Biochemist: The target is a glyoxalase/fosfomycin resistance/dioxygenase domain-containing protein from Bacillota: MQNKVRIMLYVSDVMQHAMFWQENFQADIVEEIDLQEGYKNIVLGLAPTIELSLFDKAFITKYSPEVADNVPSLMLYRTDFFELHERMAQAMEIVEVNGTQTFAFPDPDGHYFVVAKG

The starting antibody Fv, numbered sequentially along its heavy (H:) and light (L:) chains, is: VH: EVQLVQSGAEVKKPGESLKISCKGSGYDFTEYGIGWVRQMPGKGLEWMGIIFPRGSDTRYSPSFQGQVTISADKSITTAYLQWSSLKASDTAMYYCARRNKSRGGALAYWGQGTLVTVSS VL: DIVMTQTPLSSPVTLGQPASISCRSSQSLGEDVLRNVLSWLQQRPGQPPRLLIYKASNRASGVPDRFSGSGAGTDFTLKISRVEAEDVGVYYCMQTFLNRFTFGGGTKVEIK

Structure prediction before any mutation:
Amino acid sequence: MQNKVRIMLYVSDVMQHAMFWQENFQADIVEEIDLQEGYKNIVLGLAPTIELSLFDKAFITKYSPEVADNVPSLMLYRTDFFELHERMAQAMEIVEVNGTQTFAFPDPDGHYFVVAKG
Amino acid sequence: EVQLVQSGAEVKKPGESLKISCKGSGYDFTEYGIGWVRQMPGKGLEWMGIIFPRGSDTRYSPSFQGQVTISADKSITTAYLQWSSLKASDTAMYYCARRNKSRGGALAYWGQGTLVTVSS
Amino acid sequence: DIVMTQTPLSSPVTLGQPASISCRSSQSLGEDVLRNVLSWLQQRPGQPPRLLIYKASNRASGVPDRFSGSGAGTDFTLKISRVEAEDVGVYYCMQTFLNRFTFGGGTKVEIK
Repeated sequence: MQNKVRIMLYVSDVMQHAMFWQENFQADIVEEIDLQEGYKNIVLGLAPTIELSLFDKAFITKYSPEVADNVPSLMLYRTDFFELHERMAQAMEIVEVNGTQTFAFPDPDGHYFVVAKG
Repeated sequence: EVQLVQSGAEVKKPGESLKISCKGSGYDFTEYGIGWVRQMPGKGLEWMGIIFPRGSDTRYSPSFQGQVTISADKSITTAYLQWSSLKASDTAMYYCARRNKSRGGALAYWGQGTLVTVSS
Repeated sequence: DIVMTQTPLSSPVTLGQPASISCRSSQSLGEDVLRNVLSWLQQRPGQPPRLLIYKASNRASGVPDRFSGSGAGTDFTLKISRVEAEDVGVYYCMQTFLNRFTFGGGTKVEIK
């Protein structure tokens, strides 16, 4: 087992969000875990040692309410920056920040993240 | 003005190969995806797939994955739809359309269509 | 994939009367997600499709104001306030989420 980072994202629909990340970021499913009461946890590979773990927000609200409103702030550096921007219908206009081109985008729940040109 | 001009009608036999084209003009070809839509005689519209010319990135509908090849040549601003071996069931009208990201991915510009007839 | 279901399949209408076309998605997405990728197309006999409405309610350039779109969530509607002879054709809804486009089955509008 190697050192890795797993980032938790609490969402309204785990499978919908998994499709979102797979299609836009080629984030393949690396793990599927059945939880209590029919809930499911999906883990996606964002990078070699970085994973995105999707939980249903209702499940987290029930079993870990103290963290249920947490939303990570992510900046995703991508070498396919312009292609990705064209692909994402809801990607915002490209802006330059301190010499780096970036754009914001919403996930299916309307939570915003940032892509930076890698 | 934005235009998409498709290659002319084709009459083919089963088993033959075919490559039809969609030439874009009046815009930066690398900035927009080009999708392909099939319409079988008397039927509705079916999504086949899309190419994003900048990186030659393609996305296929599951129904067409492995059945056709979508490609583009940026140097002549042309997208292609290709079959290695046609079937009679490929008889249809084929449209190309340009995706407009700022309009939610809407297809605002369409080619005139290419009728492909495959009969023995 | 998201299935788009249109009703009715056929809408015969008297000239000058309204027409209403419904489109329902098989999946609910987050707030405003589907609305922002929902389009309506018109296909007149013998012609390629033409964009009428994008993002559920915005008319494309050159589209008469008798066409209007509305809806949110999973239910969307295209209305023609007063049908004219040139409106004969087949109307499709479509969604573009994640570049996995799907079309409704189409609604034929015709003058009776």

Structural biologist: All the structures, and every verdict on binding, come from computation rather than measurement.

Biochemist: What does H:R59P do in CDR-H2?

Structural biologist: It makes a poorer predicted binder than the starting design. H:Arg59 forms a salt bridge with the target's Glu23 and hydrogen-bonds to its backbone. Proline can do neither, which may explain the loss, though its placement is uncertain.

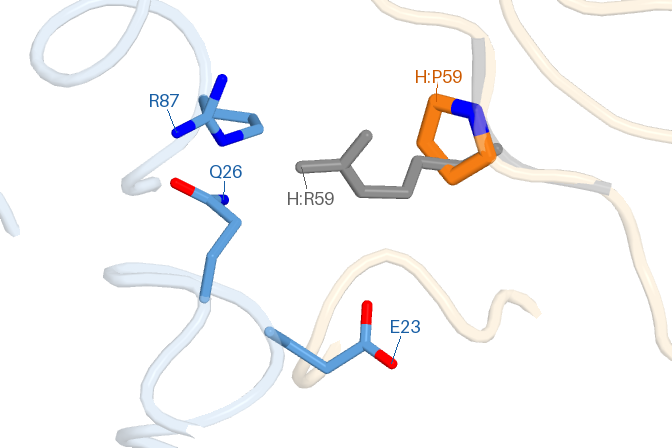
H:R59P overlaid on the earlier pose, with the old side chain gray, the new one orange, and target Glu23, Gln26 and Arg87 blue. Dashes in these pictures mark polar contacts in a single prediction; the discussion ignores those that don't recur across predictions.

Biochemist: What about H:R99Q together with L:N99S?

Structural biologist: Predicted affinity falls. In CDR-H3, H:Arg99 pairs with target Glu86 and hydrogen-bonds to the backbone there and at Arg87. L:Asn99, in CDR-L3, also bonds to that arginine's backbone. Shorter side chains might not reach, but neither is placed reliably, and this mutant cannot separate their effects.

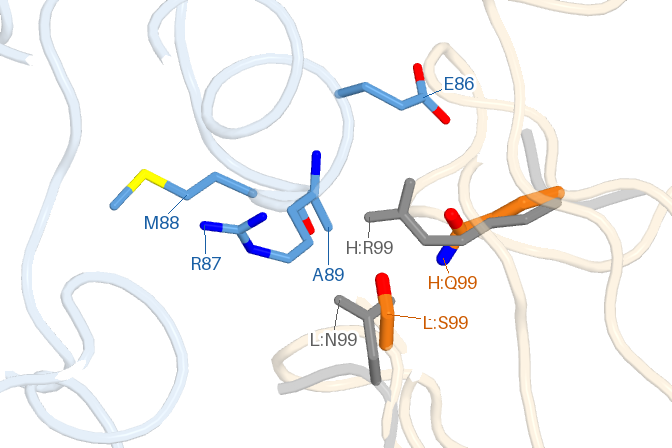
H:R99Q and L:N99S on the earlier pose, beside target Glu86, Arg87, Met88 and Ala89.

Biochemist: And L:R100P in CDR-L3?

Structural biologist: That is predicted to diminish binding. L:Arg100 makes a salt bridge to target Glu23. The mutant's pose is unresolved, but proline lacks the charge and could also constrain the loop.

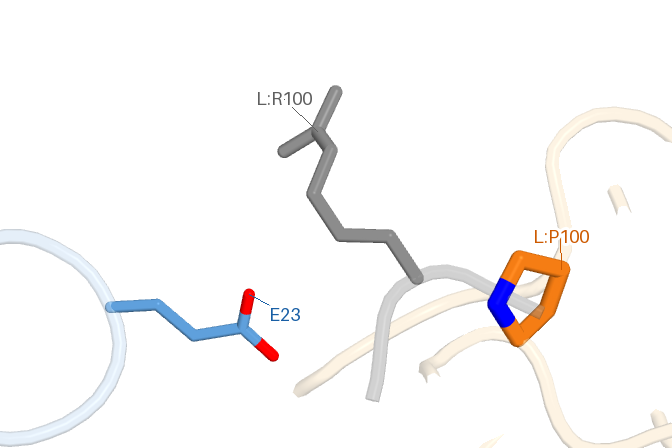
L:R100P beside target Glu23.

Biochemist: How does H:F52L fare with L:V37I?

Structural biologist: The mutant is predicted to bind more weakly. H:Phe52 in CDR-H2 rests against target Glu86 and Arg87, while L:Val37 in CDR-L1 only grazes target Ala89 and Gln90. Losing the flat aromatic surface is a plausible cause, but the mutations come together and their geometry is uncertain.

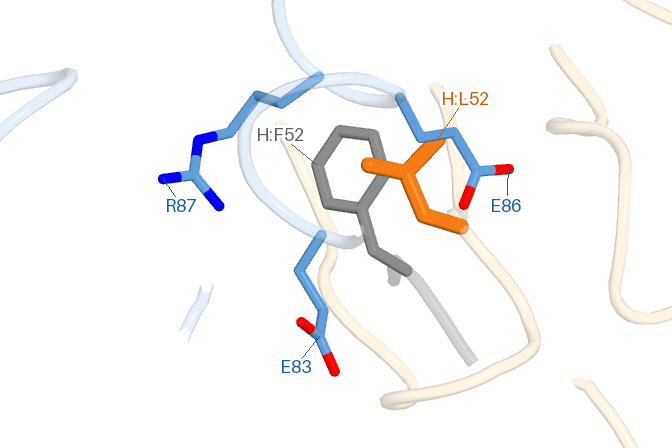
H:F52L with target Glu83, Glu86 and Arg87.

Biochemist: What happens with H:D57G plus L:N99Q?

Structural biologist: The modelled interface deteriorates. Glycine removes the CDR-H2 carboxylate that pairs with target Arg87, and glutamine lengthens the side chain that bonds to the same residue's backbone. Either could matter, and there is no dependable pose to consult.

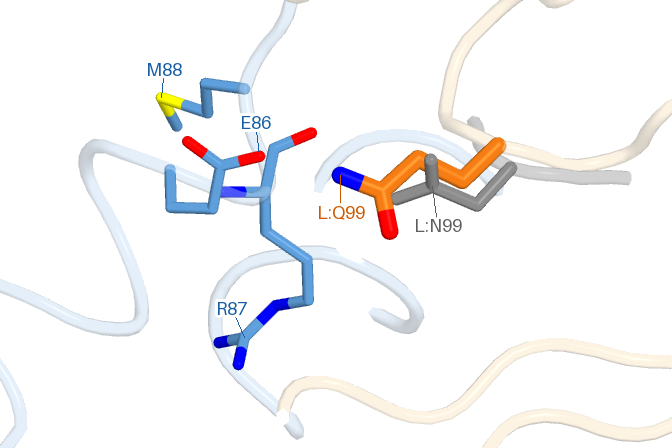
L:N99Q on the earlier pose, near target Glu86, Arg87 and Met88.

Biochemist: And H:R99Q by itself?

Structural biologist: Predicted affinity is about unchanged, so the starting design remains the current lead. Glutamine cannot keep the salt bridge to target Glu86, and its position is unclear, yet it is tolerated. That suggests the earlier double mutant suffers from L:N99S or from the combination.

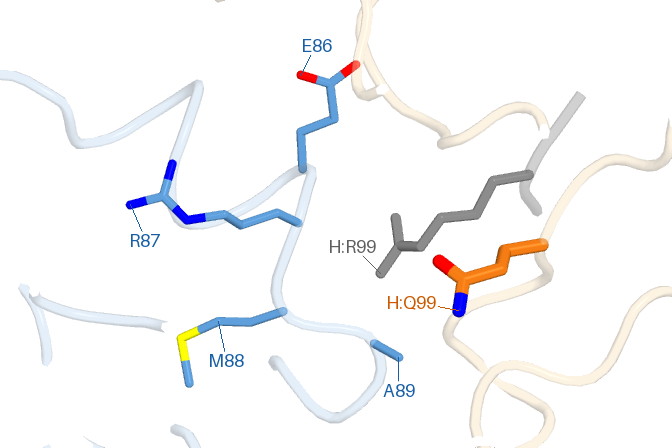
H:R99Q with target Glu86, Arg87, Met88 and Ala89.

Biochemist: What does H:G55R do?

Structural biologist: It gives a poorer predicted binder. H:Gly55 in CDR-H2 just brushes target Glu83. Arginine might seem a natural partner for that acid, but no trustworthy pose emerges. Perhaps the loop needs glycine's small size or flexibility.

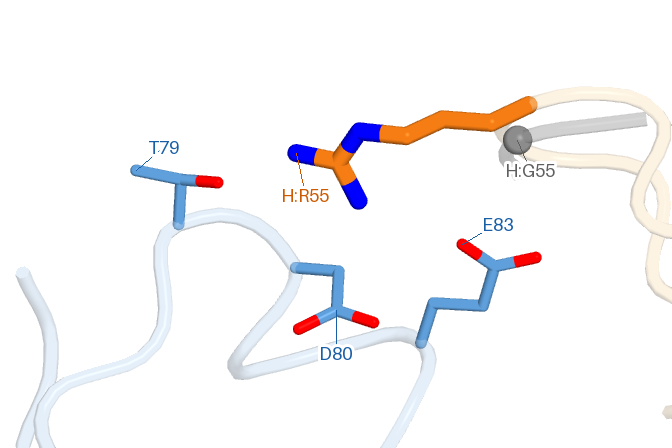
H:G55R on the earlier pose, near target Thr79, Asp80 and Glu83.

Biochemist: What about reversing a charge with H:R59D?

Structural biologist: Predicted affinity drops. H:Arg59 lies close to the like charge of target Arg87, which aspartate could attract, but it would also replace the salt bridge to target Glu23 with a pair of acids. The pose is uncertain, though as with proline, losing that bridge fits the result.

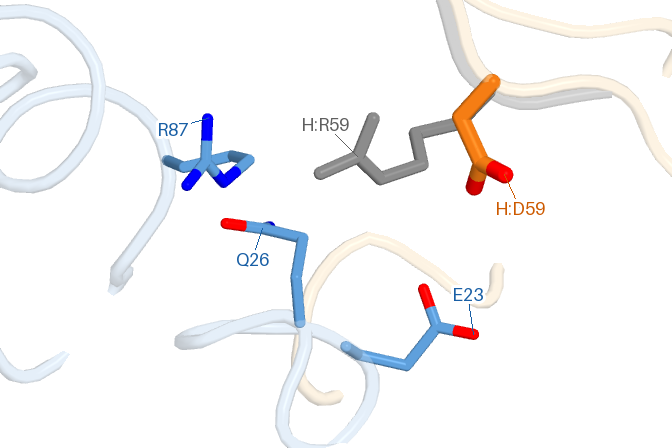
H:R59D on the earlier pose, with target Glu23, Gln26 and Arg87.

Biochemist: And H:Y32H in CDR-H1?

Structural biologist: This mutant is predicted to bind far more tightly and becomes the current lead. Tyrosine hardly meets target Glu86, whereas H:His32 makes a backbone hydrogen bond to it. Meanwhile H:Arg99 loses its salt bridge to that residue. The smaller ring may let the loop settle better, but these contacts do not explain so large a gain.

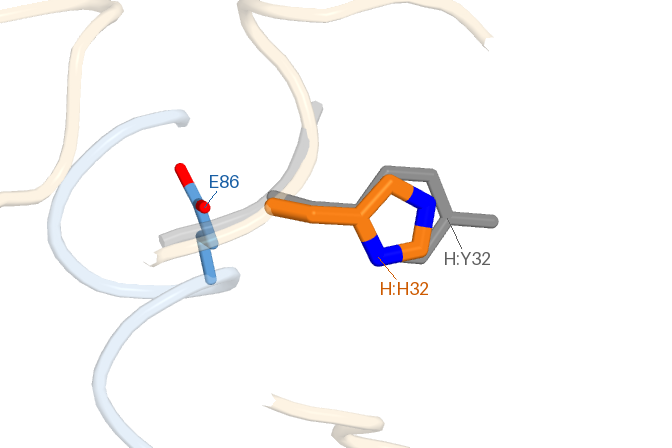
H:Y32H beside target Glu86.

Biochemist: How does H:G104Y with L:R100A compare?

Structural biologist: It is a far poorer predicted binder than the current lead. H:Gly104 in CDR-H3 skims target Ala89, where tyrosine may not fit, and L:Ala100 cannot form the salt bridge to target Glu23. Neither new residue is located with confidence, so the blame stays undivided.

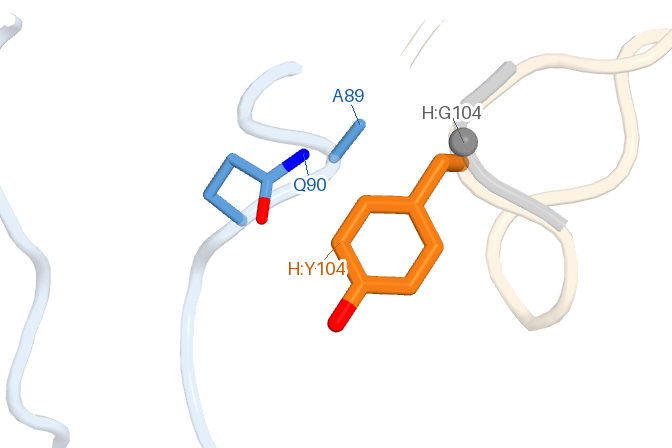
H:G104Y on the earlier pose, near target Ala89 and Gln90.

Biochemist: What does L:R100P do with H:His32 present?

Structural biologist: Predicted affinity falls here too. The salt bridge to target Glu23 disappears, and proline finds no lasting contact. L:Phe97 gains packing against target Phe20 and Gln90, but L:Leu98 loses target Met19 and L:Asn99 loses its bond to target Arg87. The rearranged contacts apparently fail to compensate.

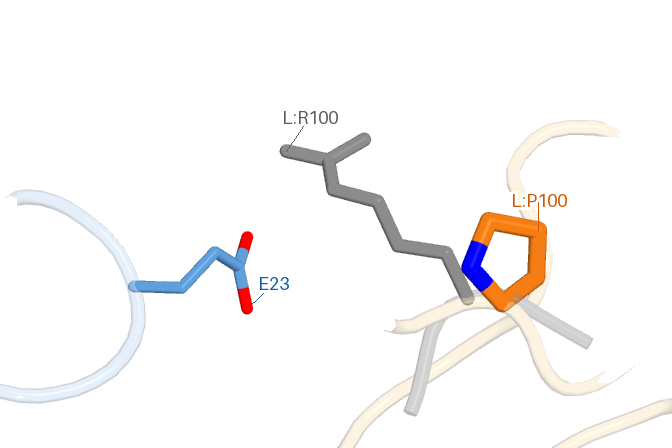
L:R100P and target Glu23.

Biochemist: And nearby, L:L98D?

Structural biologist: Predicted binding holds roughly level, and the mutation is not carried forward. Leucine lies against target Met19, Phe20 and Glu23. Aspartate keeps the Phe20 contact and gains a hydrogen bond to target Asn24 and a backbone one to Gln90, but sits near Glu23's negative charge. The pose also shifts, taking H:Arg54 off target Phe82, among other changes. Gains and losses seem to cancel.

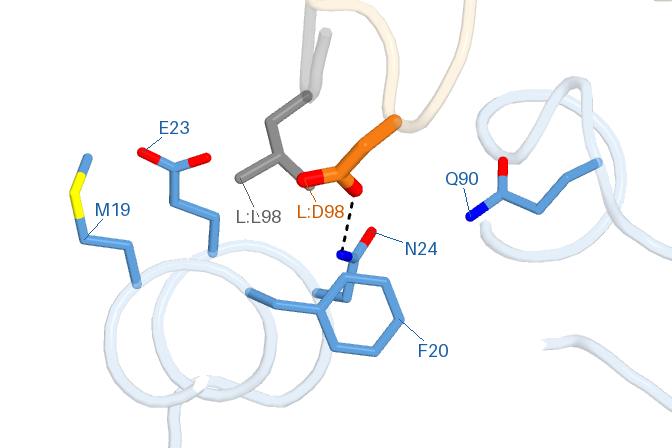
L:L98D among target Met19, Phe20, Glu23, Asn24 and Gln90.

Biochemist: What about L:F97W in the same loop?

Structural biologist: It is predicted to boost binding, and joins H:Y32H in the current lead. Phenylalanine contacts target Gln16, while tryptophan lies against target Phe20 and Pro108, a nonpolar surface that probably suits its larger ring. Around target Glu86, the H:Arg99 salt bridge returns, while the backbone hydrogen bonds from H:His32 and H:Gly33 are lost.

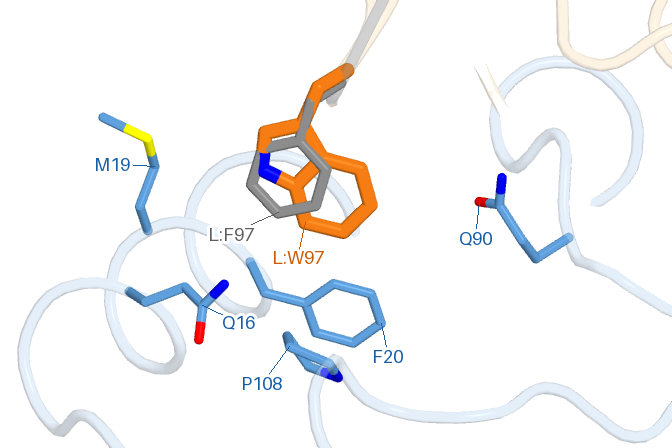
L:F97W with target Gln16, Met19, Phe20, Gln90 and Pro108.

Biochemist: How does H:R59Y fare?

Structural biologist: The modelled interface deteriorates sharply. Tyrosine leans on target Arg87 and hydrogen-bonds to it, but gives up arginine's hold on target Glu23. Proline, aspartate and tyrosine all lack the positive charge, so that pairing is probably what this position contributes.

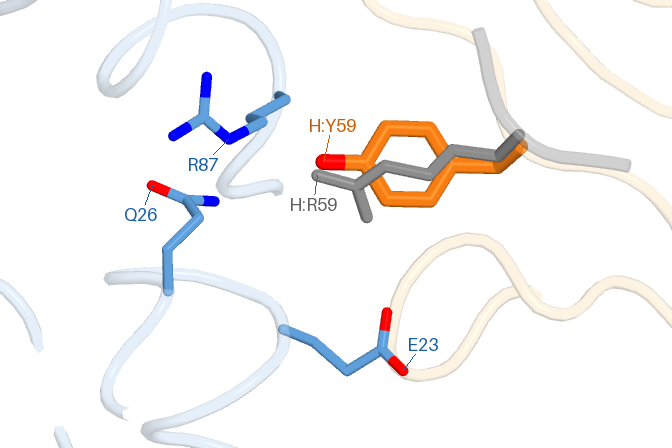
H:R59Y with target Glu23, Gln26 and Arg87.

Biochemist: And L:N36T with L:V37T in CDR-L1?

Structural biologist: Predicted affinity rises greatly, and both enter the current lead. L:Asn36 scarcely reaches target Gln90, whereas L:Thr36 hydrogen-bonds to it. L:Thr37 stays as marginal to that residue as the valine it replaces. L:Val33 gains packing against target Pro106, and L:Leu34 against target Pro108, suggesting a better-seated loop. The credit belongs to the pair, since neither appears alone.

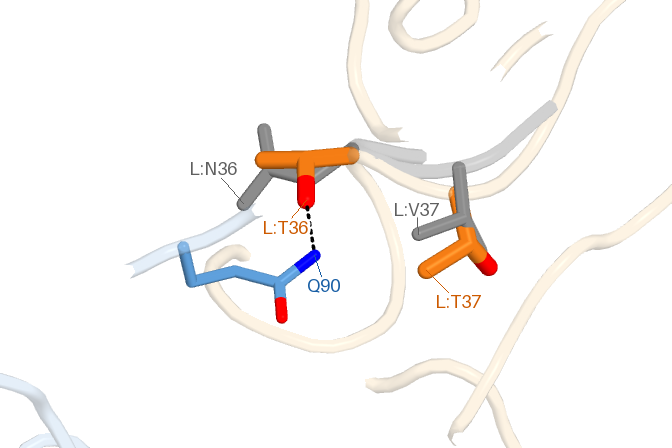
L:N36T and L:V37T beside target Gln90.

Biochemist: What does L:W97F do in this background?

Structural biologist: The mutant is predicted to bind much more weakly, so tryptophan stays. Phenylalanine retains target Pro108 but loses target Phe20, and the packing just gained by L:Val33 and L:Leu34 goes too. New contacts with target Gln16 and Glu23 apparently cannot make up for that. The larger ring may both span the patch and support CDR-L1.

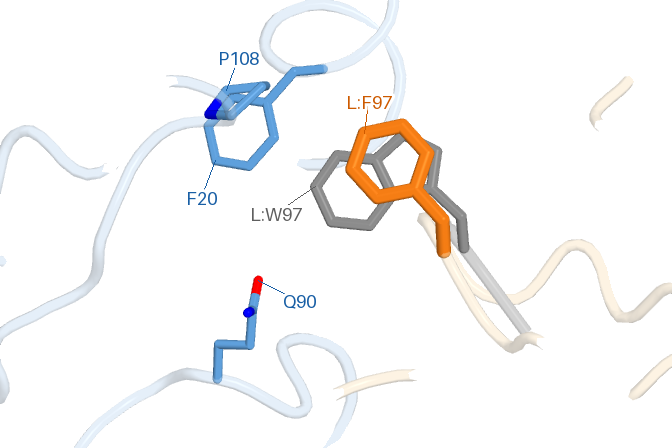
L:W97F with target Phe20, Gln90 and Pro108.

Biochemist: Which design comes out best overall?

Structural biologist: The one carrying H:Y32H, L:N36T, L:V37T and L:F97W. It is a far better predicted binder than the start, with a confidently modelled interface: VH: EVQLVQSGAEVKKPGESLKISCKGSGYDFTEHGIGWVRQMPGKGLEWMGIIFPRGSDTRYSPSFQGQVTISADKSITTAYLQWSSLKASDTAMYYCARRNKSRGGALAYWGQGTLVTVSS VL: DIVMTQTPLSSPVTLGQPASISCRSSQSLGEDVLRTTLSWLQQRPGQPPRLLIYKASNRASGVPDRFSGSGAGTDFTLKISRVEAEDVGVYYCMQTWLNRFTFGGGTKVEIK

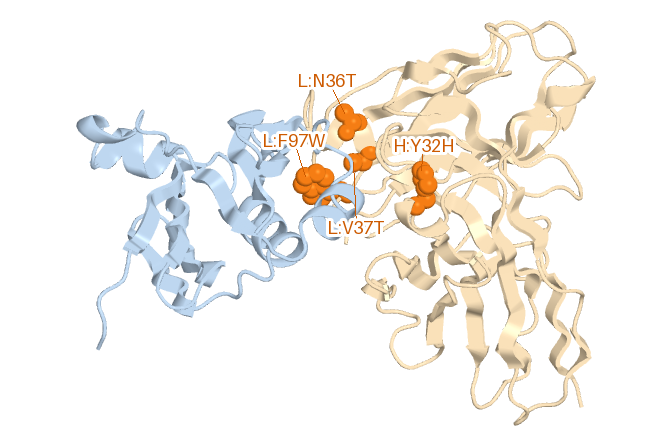
The final complex, with the target pale blue, the binder pale orange, and side chains that differ from the start as orange spheres.

Biochemist: So what does this target want from a binder?

Structural biologist: The predictions favor positive charges facing target Glu23, supplied by H:Arg59 and L:Arg100, and a large aromatic ring, L:Trp97, across target Phe20 and Pro108. They favor the small polar pair L:Thr36 and L:Thr37 by target Gln90, with nonpolar L:Val33 and L:Leu34 against the target's prolines, and histidine over tyrosine at H:32.

Around target Glu86 and Arg87, they support keeping aromatic H:Phe52, acidic H:Asp57 and the short amide of L:Asn99, though that evidence comes from double mutants. H:Arg99 and L:Leu98 look well connected, yet tolerate glutamine and aspartate respectively.

The predictions argue against stripping the positive charge from either partner of target Glu23, shrinking L:Trp97, or putting a bulky side chain in place of H:Gly55 and, less certainly, H:Gly104.